Mutating a minibinder against FliS

The target is the flagellar secretion chaperone FliS.

Target sequence: MSTQAQLRSRYAREAVTTATPAQLVVMLYDRFLKDLSTAETALGSNDIAASHSSLMHAQEIVRELRSSLDTSIWKEGESLARLYDWVLEELMAANLEKDATHVTNARDVMQPLRDTWAEVTRSGITGEK

Starting binder sequence: MKKYKSGSPEELQMMLREMRKVTNAIKRALETGDMEEVNKALDMQSKYLIDLAKYILFGEKPQ

The predicted pose of the binder on its target:
Amino acid sequence: MSTQAQLRSRYAREAVTTATPAQLVVMLYDRFLKDLSTAETALGSNDIAASHSSLMHAQEIVRELRSSLDTSIWKEGESLARLYDWVLEELMAANLEKDATHVTNARDVMQPLRDTWAEVTRSGITGEK
Amino acid sequence: MKKYKSGSPEELQMMLREMRKVTNAIKRALETGDMEEVNKALDMQSKYLIDLAKYILFGEKPQ
Repeated sequence: MSTQAQLRSRYAREAVTTATPAQLVVMLYDRFLKDLSTAETALGSNDIAASHSSLMHAQEIVRELRSSLDTSIWKEGESLARLYDWVLEELMAANLEKDATHVTNARDVMQPLRDTWAEVTRSGITGEK
Repeated sequence: MKKYKSGSPEELQMMLREMRKVTNAIKRALETGDMEEVNKALDMQSKYLIDLAKYILFGEKPQ
């Protein structure tokens, strides 16, 4: 077993503990999008166990993002809550029907949200305003 | 508001409009330098985020 692989794993955990709030959101969204890509590949190859596992993990991410929202402090909070609720329903349907269209629908909504959070991480770099 | 039926093109278009409400609000705040608004959006999502990230990425249960 490579010592470099152990060091990279340790650095990944330390990156989470030192990341800014916006960076953490992007990291969670990126894992979600990776799970969607894994699910699409598994559905396309009829790998039921892999599609189920990937879709369940993606659902867990969205469920936790949803449960952590405090919609009382930002005016678009309820819209984001509705988006997460809908994405969860789409992923449940993808898993029950084994239909990647629902995965595509979820990505169409979540990718632009991820890109927008990523813009927030860049604003700290441009804090000249 | 009632839950929507899964997967219809109409439902997707409604959710794309909801998504644009969120992204446009954040993008406008960034463009105008309204960092108070940006921080509100972050605070809404990021409370307890370190514990959530550890749980999701490494399987460590949140506190």

All structures and outcomes here are computed predictions, and none has been tested experimentally.

Trial 1. Would T23F improve on the parent sequence, meaning the best design so far?

Result: Probably not; it looks worse. In the binder's first helix, T23 rests against target L113 and T116. Phenylalanine keeps T116 but trades L113 for P112, suggesting that the ring is too bulky to sit as threonine does.

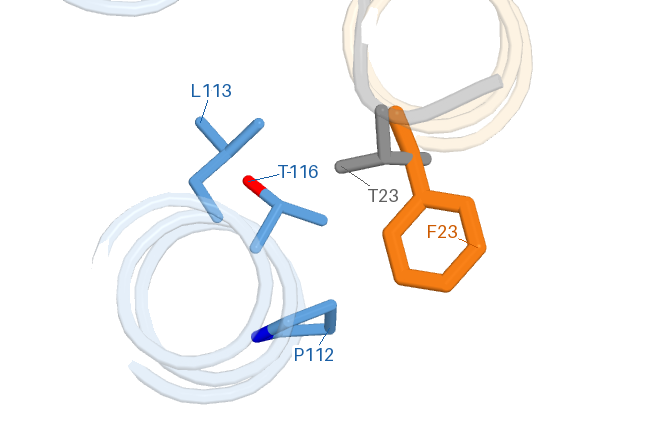
T23F, with the old side chain in gray, the new one in orange and target P112, L113 and T116 in blue. Each close-up shows one of several predicted models, with close polar atoms joined by dashes; some don't hold up in repeat predictions, and the text doesn't count them.

Trial 2. Is the effect of M19F with L30W on affinity enhancing, neutral or detrimental?

Result: Strongly detrimental, in the prediction. On helix 1, binder M19 lies among target L83, V109, P112 and L113, while binder L30 meets target E119 and V120. The mutant cannot be placed reliably on FliS. Either ring might crowd the interface.

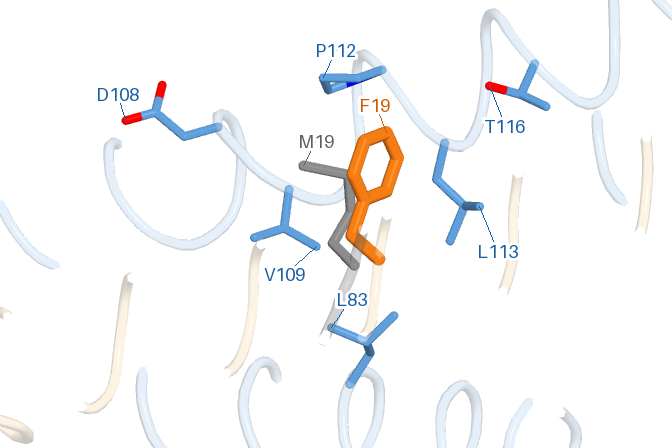
M19F, shown with target L83, V109, P112 and L113.

Trial 3. Does the binder bind better with L49R and I56M?

Result: No, predicted binding is about the same. In helix 3, L49R gives up target P21, L24, V25 and L28, while I56M retains only target L28. The contacts do not explain why these losses cost so little.

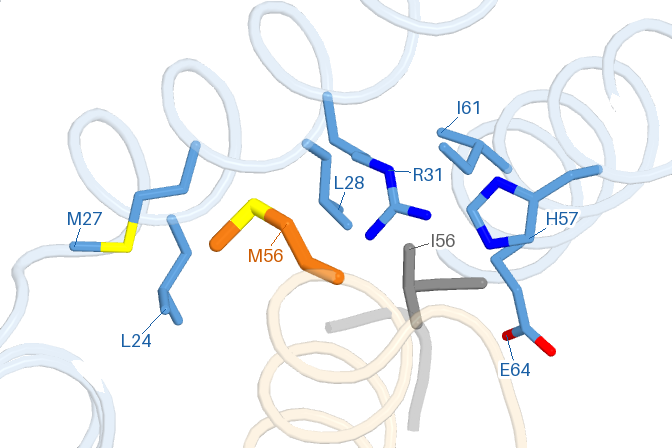
I56M, shown with target L28, H57 and I61.

Trial 4. Is I26Q with S46R something I'd regret ordering?

Result: Probably; modelled binding gets far worse. Binder Q26 still touches target W74, T116 and W117, but burying a polar amide between tryptophans is likely costly. Binder R46 adds a hydrogen bond to the backbone of target A19, though its own effect cannot be separated.

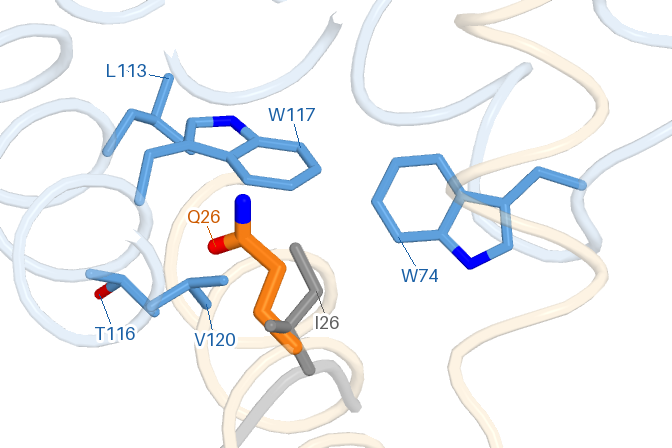
I26Q, shown with target W74, T116 and W117.

Trial 5. Will M19Y and G33R let the binder engage the target more strongly?

Result: No, it is predicted to engage less strongly. Binder loop position 33 makes no lasting contact before or after. Binder Y19 keeps methionine's nonpolar neighbors, target L83, V109, P112 and L113, which may suit a flexible chain better than a rigid ring with a hydroxyl.

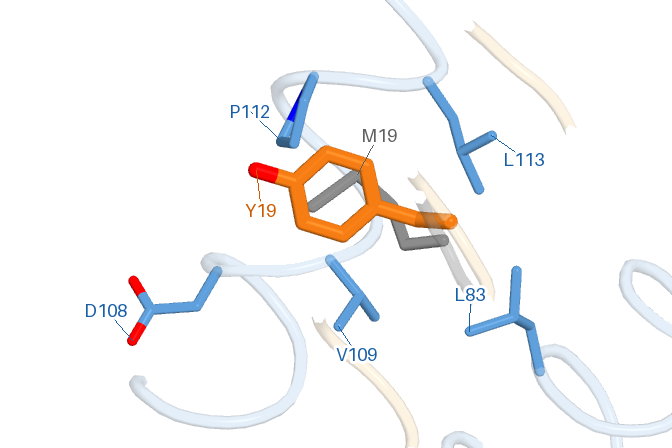
M19Y, shown with target L83, V109, P112 and L113.

Trial 6. Would I26G and K27A make the binder better?

Result: Probably not; it looks far worse. The mutations remove helix 1 side chains that meet target W74, T116, W117 and E119, and no dependable bound structure emerges. Lost nonpolar surface and glycine's tendency to loosen helices are both plausible causes.

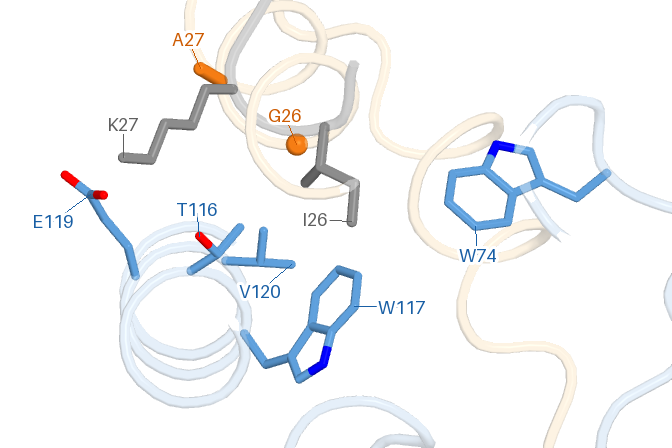
I26G and K27A, shown with target W74, T116, W117 and E119.

Trial 7. How would you classify F58L for affinity: enhancing, neutral or detrimental?

Result: Enhancing, as computed. In helix 3, leucine touches the same target residues as phenylalanine: A12, R13 and V16. Neighboring binder L57 also reaches target V16, so the smaller side chain may let this end settle more comfortably. F58L joins the parent sequence.

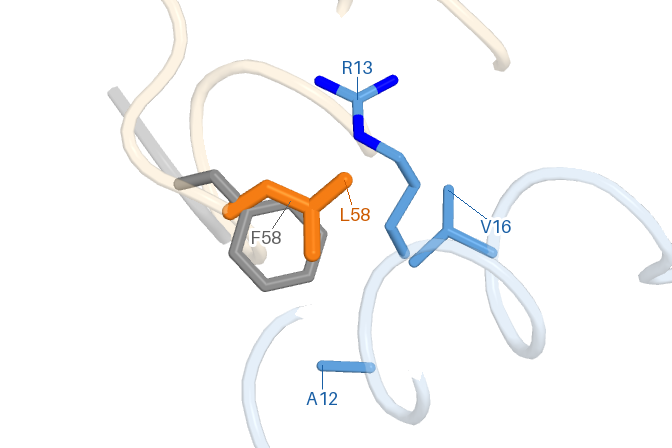
F58L, shown with target A12, R13 and V16.

Trial 8. Does the binder bind better with I26F and A41D?

Result: No, it is expected to bind worse. I26F keeps its target partners and adds V120. In helix 2, A41D stays beside target W74 but exchanges W117 for I73. A charge in this nonpolar spot may be unfavorable, as may the larger side chain at binder position 26.

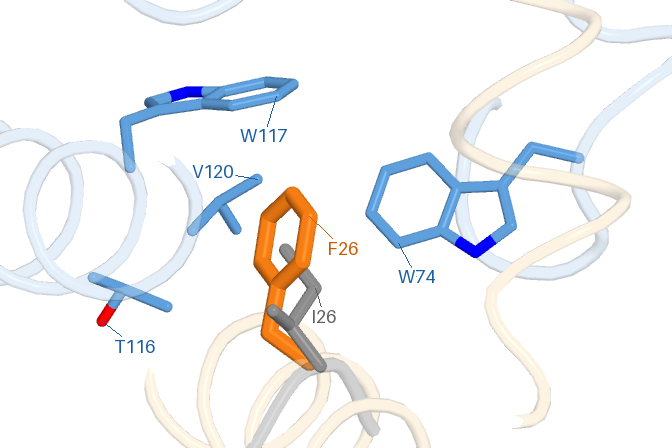
I26F, shown with target W74, T116, W117 and V120.

Trial 9. Would I regret ordering L16A with K40R?

Result: Not really; predicted binding is essentially unchanged. L16A loses its contact with target D108, and K40R keeps target W74 while releasing I73. Neither lost contact seems essential, and leucine has little to offer a charged aspartate. The parent sequence stays as it is.

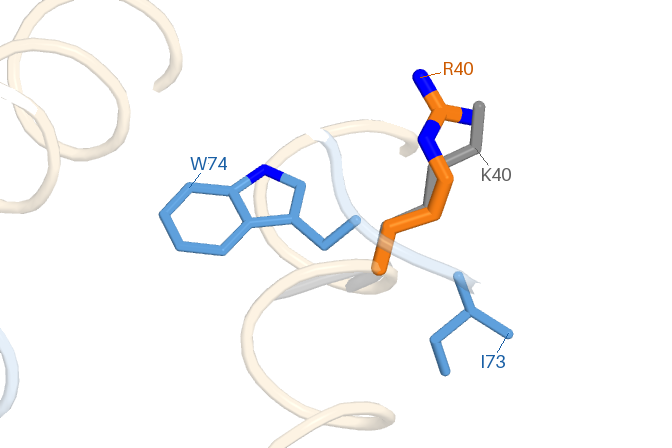
K40R, shown with target I73 and W74.

Trial 10. Will D43R and A53K let the binder engage more strongly?

Result: No, about as strongly in the model. Binder position 43 only grazes the target in either form. A53K makes firmer contact with target V16, but salt bridges to target E119 and K75 disappear elsewhere. Gains and losses may cancel, and neither mutation is kept.

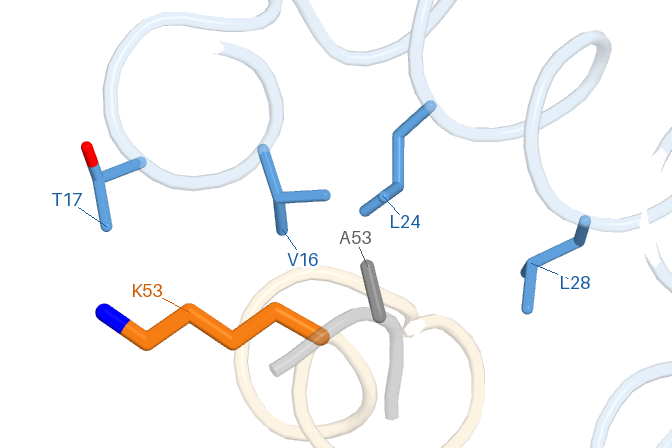
A53K, shown with target V16, L24 and L28.

Trial 11. Would E11Y make the binder better?

Result: Probably not; it looks unchanged. Early in helix 1, binder E11 hydrogen-bonds to target W86 but sits near the like charges of target E89 and E90. Tyrosine removes that repulsion, stays against W86 and bonds to E89 instead. The exchange appears even and is not carried forward.

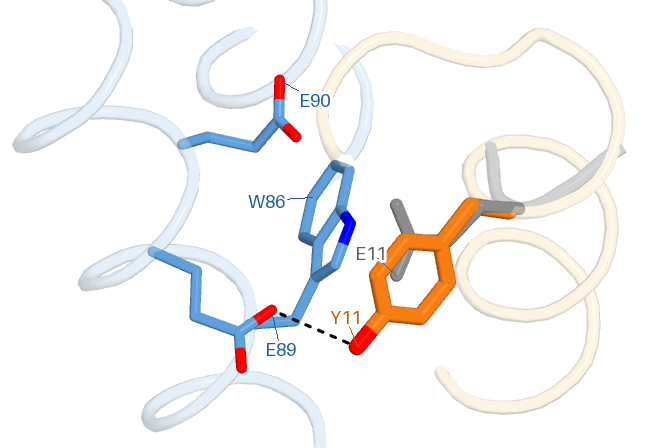
E11Y, shown with target W86, E89 and E90.

Trial 12. Is L12K with T23V enhancing, neutral or detrimental for affinity?

Result: Neutral, by prediction. L12K keeps target W86 and N105, adding a hydrogen bond to N105 and a salt bridge to D108. T23V, similar in size to threonine, keeps target L113 and shifts from T116 to P112. The new polar bonds may only repay the cost of displacing water. Neither mutation is kept.

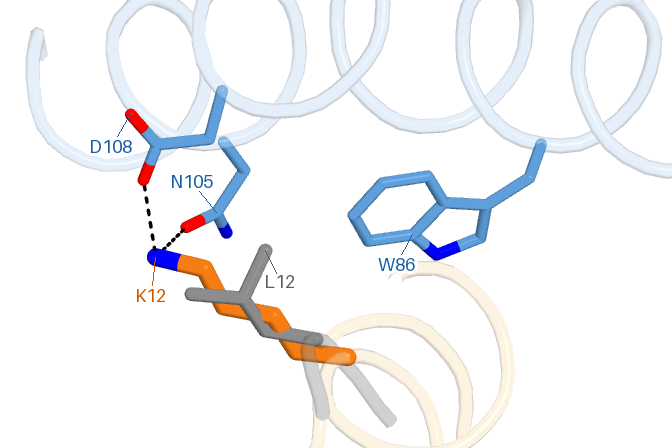
L12K, shown with target W86, N105 and D108.

Trial 13. Does the binder bind better with M44S and I50R?

Result: Yes, predicted binding is better. In helix 2, M44S sheds contacts with target L69, W74, G77 and L80 but keeps its backbone hydrogen bond to D70. In helix 3, binder I50 touches target V16 and L24; arginine keeps L24 and hydrogen-bonds to the backbone of target V16, T17 and A19. Arginine suits exposed carbonyls and may supply the gain, but neither mutation is tested alone. Both enter the parent sequence.

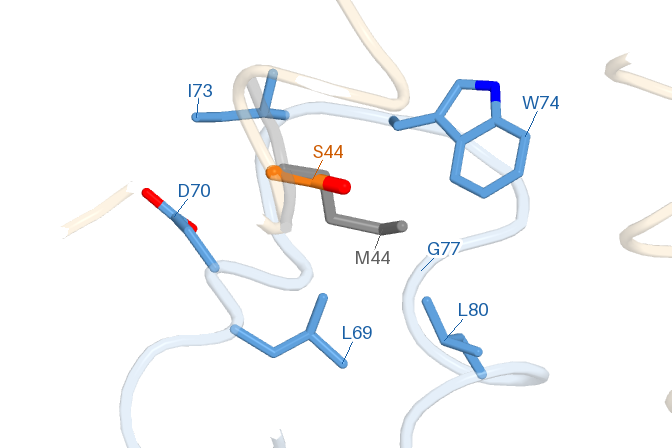
M44S, shown with target L69, D70, W74, G77 and L80.

Trial 14. Is S6R something I'd regret ordering?

Result: Not really; computed binding stays about the same. This binder loop residue swaps a hydrogen bond to target E90 for salt bridges to E90 and E97, while binder G7 loses its backbone bond to E90. Exposed charge pairs often add little, which may apply here. The parent sequence keeps S6.

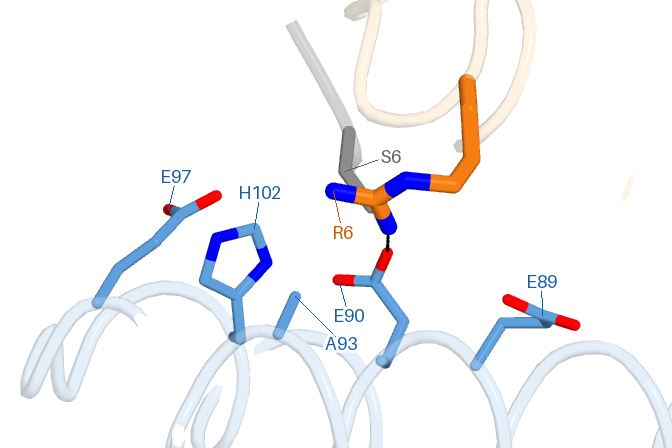
S6R, shown with target E90 and E97.

Trial 15. Will L12Y and M35E let the binder engage more strongly?

Result: Yes, more strongly, as modelled. L12Y retains target W86 and N105 and extends to hydrogen-bond with D108. Binder position 35 in helix 2, previously without a stable partner, now touches target I125. A ring with a polar tip plausibly suits the mixed surface around target W86, though either mutation could be responsible. Both are carried forward.

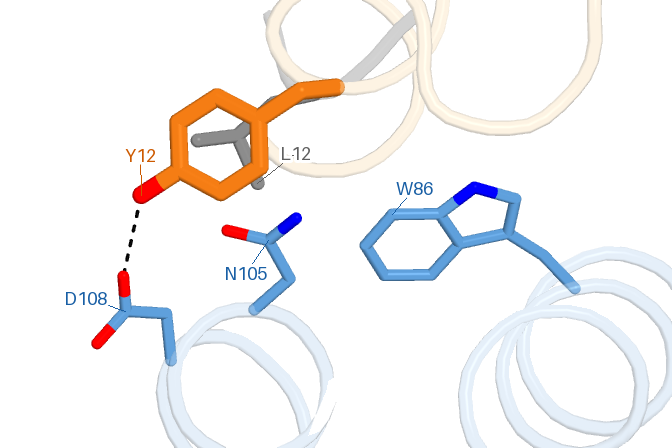
L12Y, shown with target W86, N105 and D108.

Trial 16. Would V22K make the binder better?

Result: Probably not; it looks far worse. On helix 1, binder V22 nestles among target W74, S79, L80 and L113. Lysine instead forms a salt bridge with target E76 and a hydrogen bond with S79. These apparently cannot make up for vacating the nonpolar pocket.

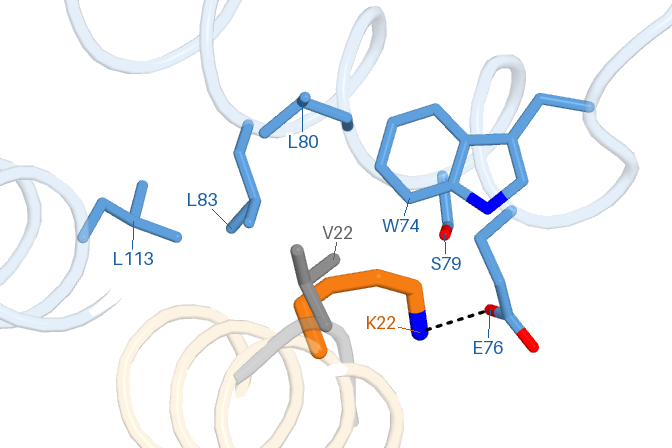
V22K, shown with target W74, E76, S79, L80 and L113.

Trial 17. How would you classify A41I with I56S: enhancing, neutral or detrimental?

Result: Detrimental to predicted affinity. I56S loses target L28 and I61 and gains a backbone hydrogen bond to target H57. A41I still meets target W74 and W117, but nearby binder E37 loses its bonds to target W74 and K75. Crowding in helix 2, lost nonpolar contact in helix 3, or both may be at fault.

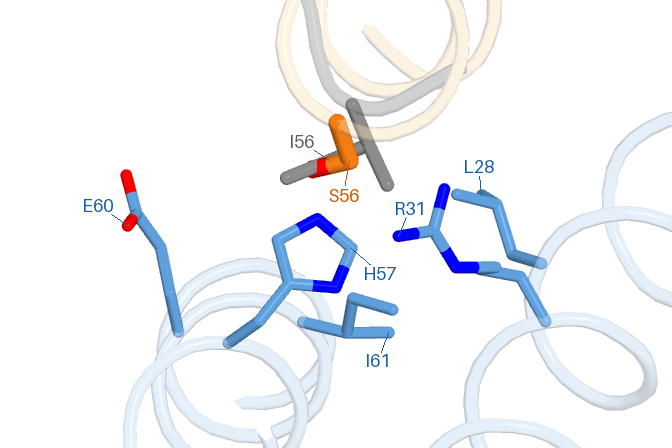
I56S, shown with target L28, H57 and I61.

Trial 18. Does the binder bind better with L42F and L58Y?

Result: No, it is predicted to bind worse. In helix 2, L42F adds target P21, V25 and V120 to A22 and W117. L58Y adds hydrogen bonds to the backbone of target A12 and R13. Yet salt bridges to target E119 and K75 are lost, hinting that the extra bulk disturbs the fit elsewhere.

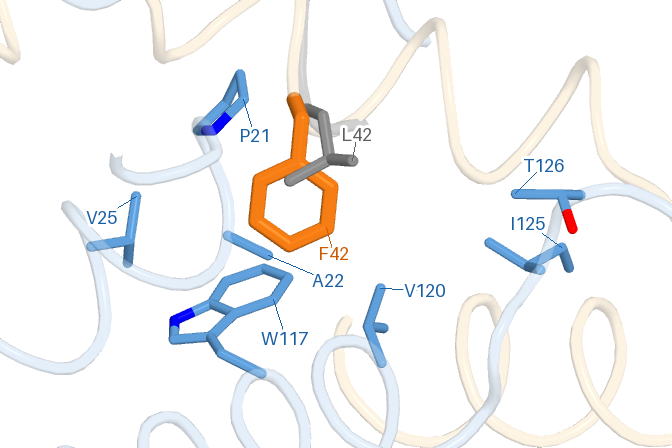
L42F, shown with target P21, A22, V25, W117 and V120.

Trial 19. Would I regret ordering M15F?

Result: Not really; expected binding is about the same. On helix 1, phenylalanine keeps methionine's contacts with target L83 and W86 and adds R82. Binder M19 and V22 lose target L113 and L80, respectively, perhaps offsetting that gain. M15F is not kept.

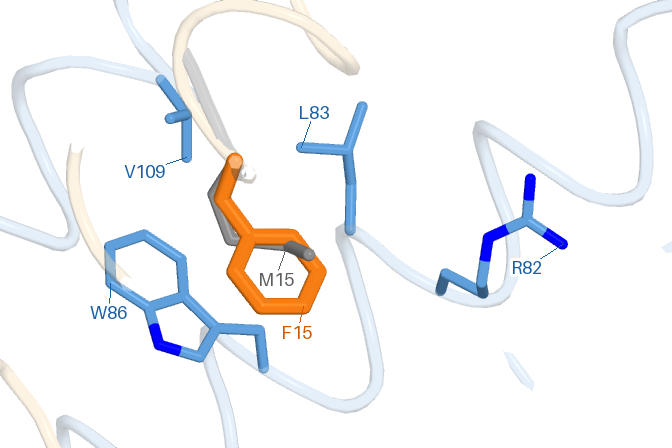
M15F, shown with target R82, L83 and W86.

The best design overall comes from trial 15 and carries L12Y, M35E, M44S, I50R and F58L. It ranks far above the start, with a confidently predicted interface.

Final binder sequence: MKKYKSGSPEEYQMMLREMRKVTNAIKRALETGDEEEVNKALDSQSKYLRDLAKYILLGEKPQ

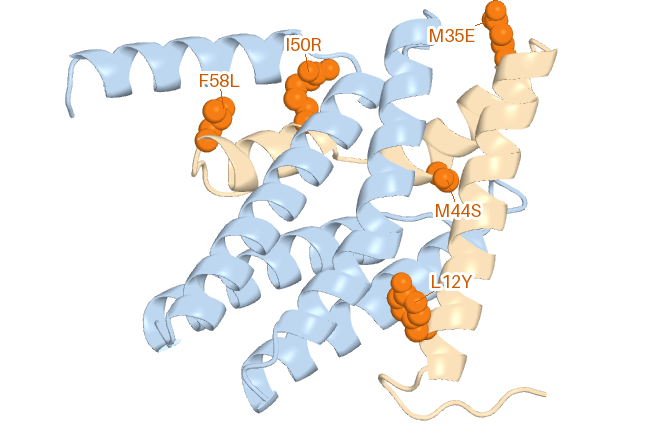
The final complex, with the target in pale blue, the binder in pale orange and side chains that differ from the start as orange spheres.

Against FliS, the predictions favor a closely fitted nonpolar core. Binder M19, V22 and I26 cover the target surface formed by W74, L80, L83, L113 and W117, supported by a small residue at binder position 41 and leucine at 42. On helix 3, they favor a nonpolar chain at 56 against target L28, and leucine over phenylalanine at 58.

Around that core, the favored binder has Y12 bonding to target D108 and R50 bonding to the target backbone near V16, although their benefits are seen only alongside binder E35 and S44, respectively. It also keeps salt bridges from its E18, K27 and E37 to target R82, E119 and K75.

The predictions disfavor lysine at binder position 22 and phenylalanine at 23. Paired mutations also suggest avoiding aromatic rings at 19 and 42, glycine, glutamine or phenylalanine at 26, and charge or bulk at 41. An added salt bridge is no guarantee of better predicted binding, least of all when it costs a buried nonpolar contact.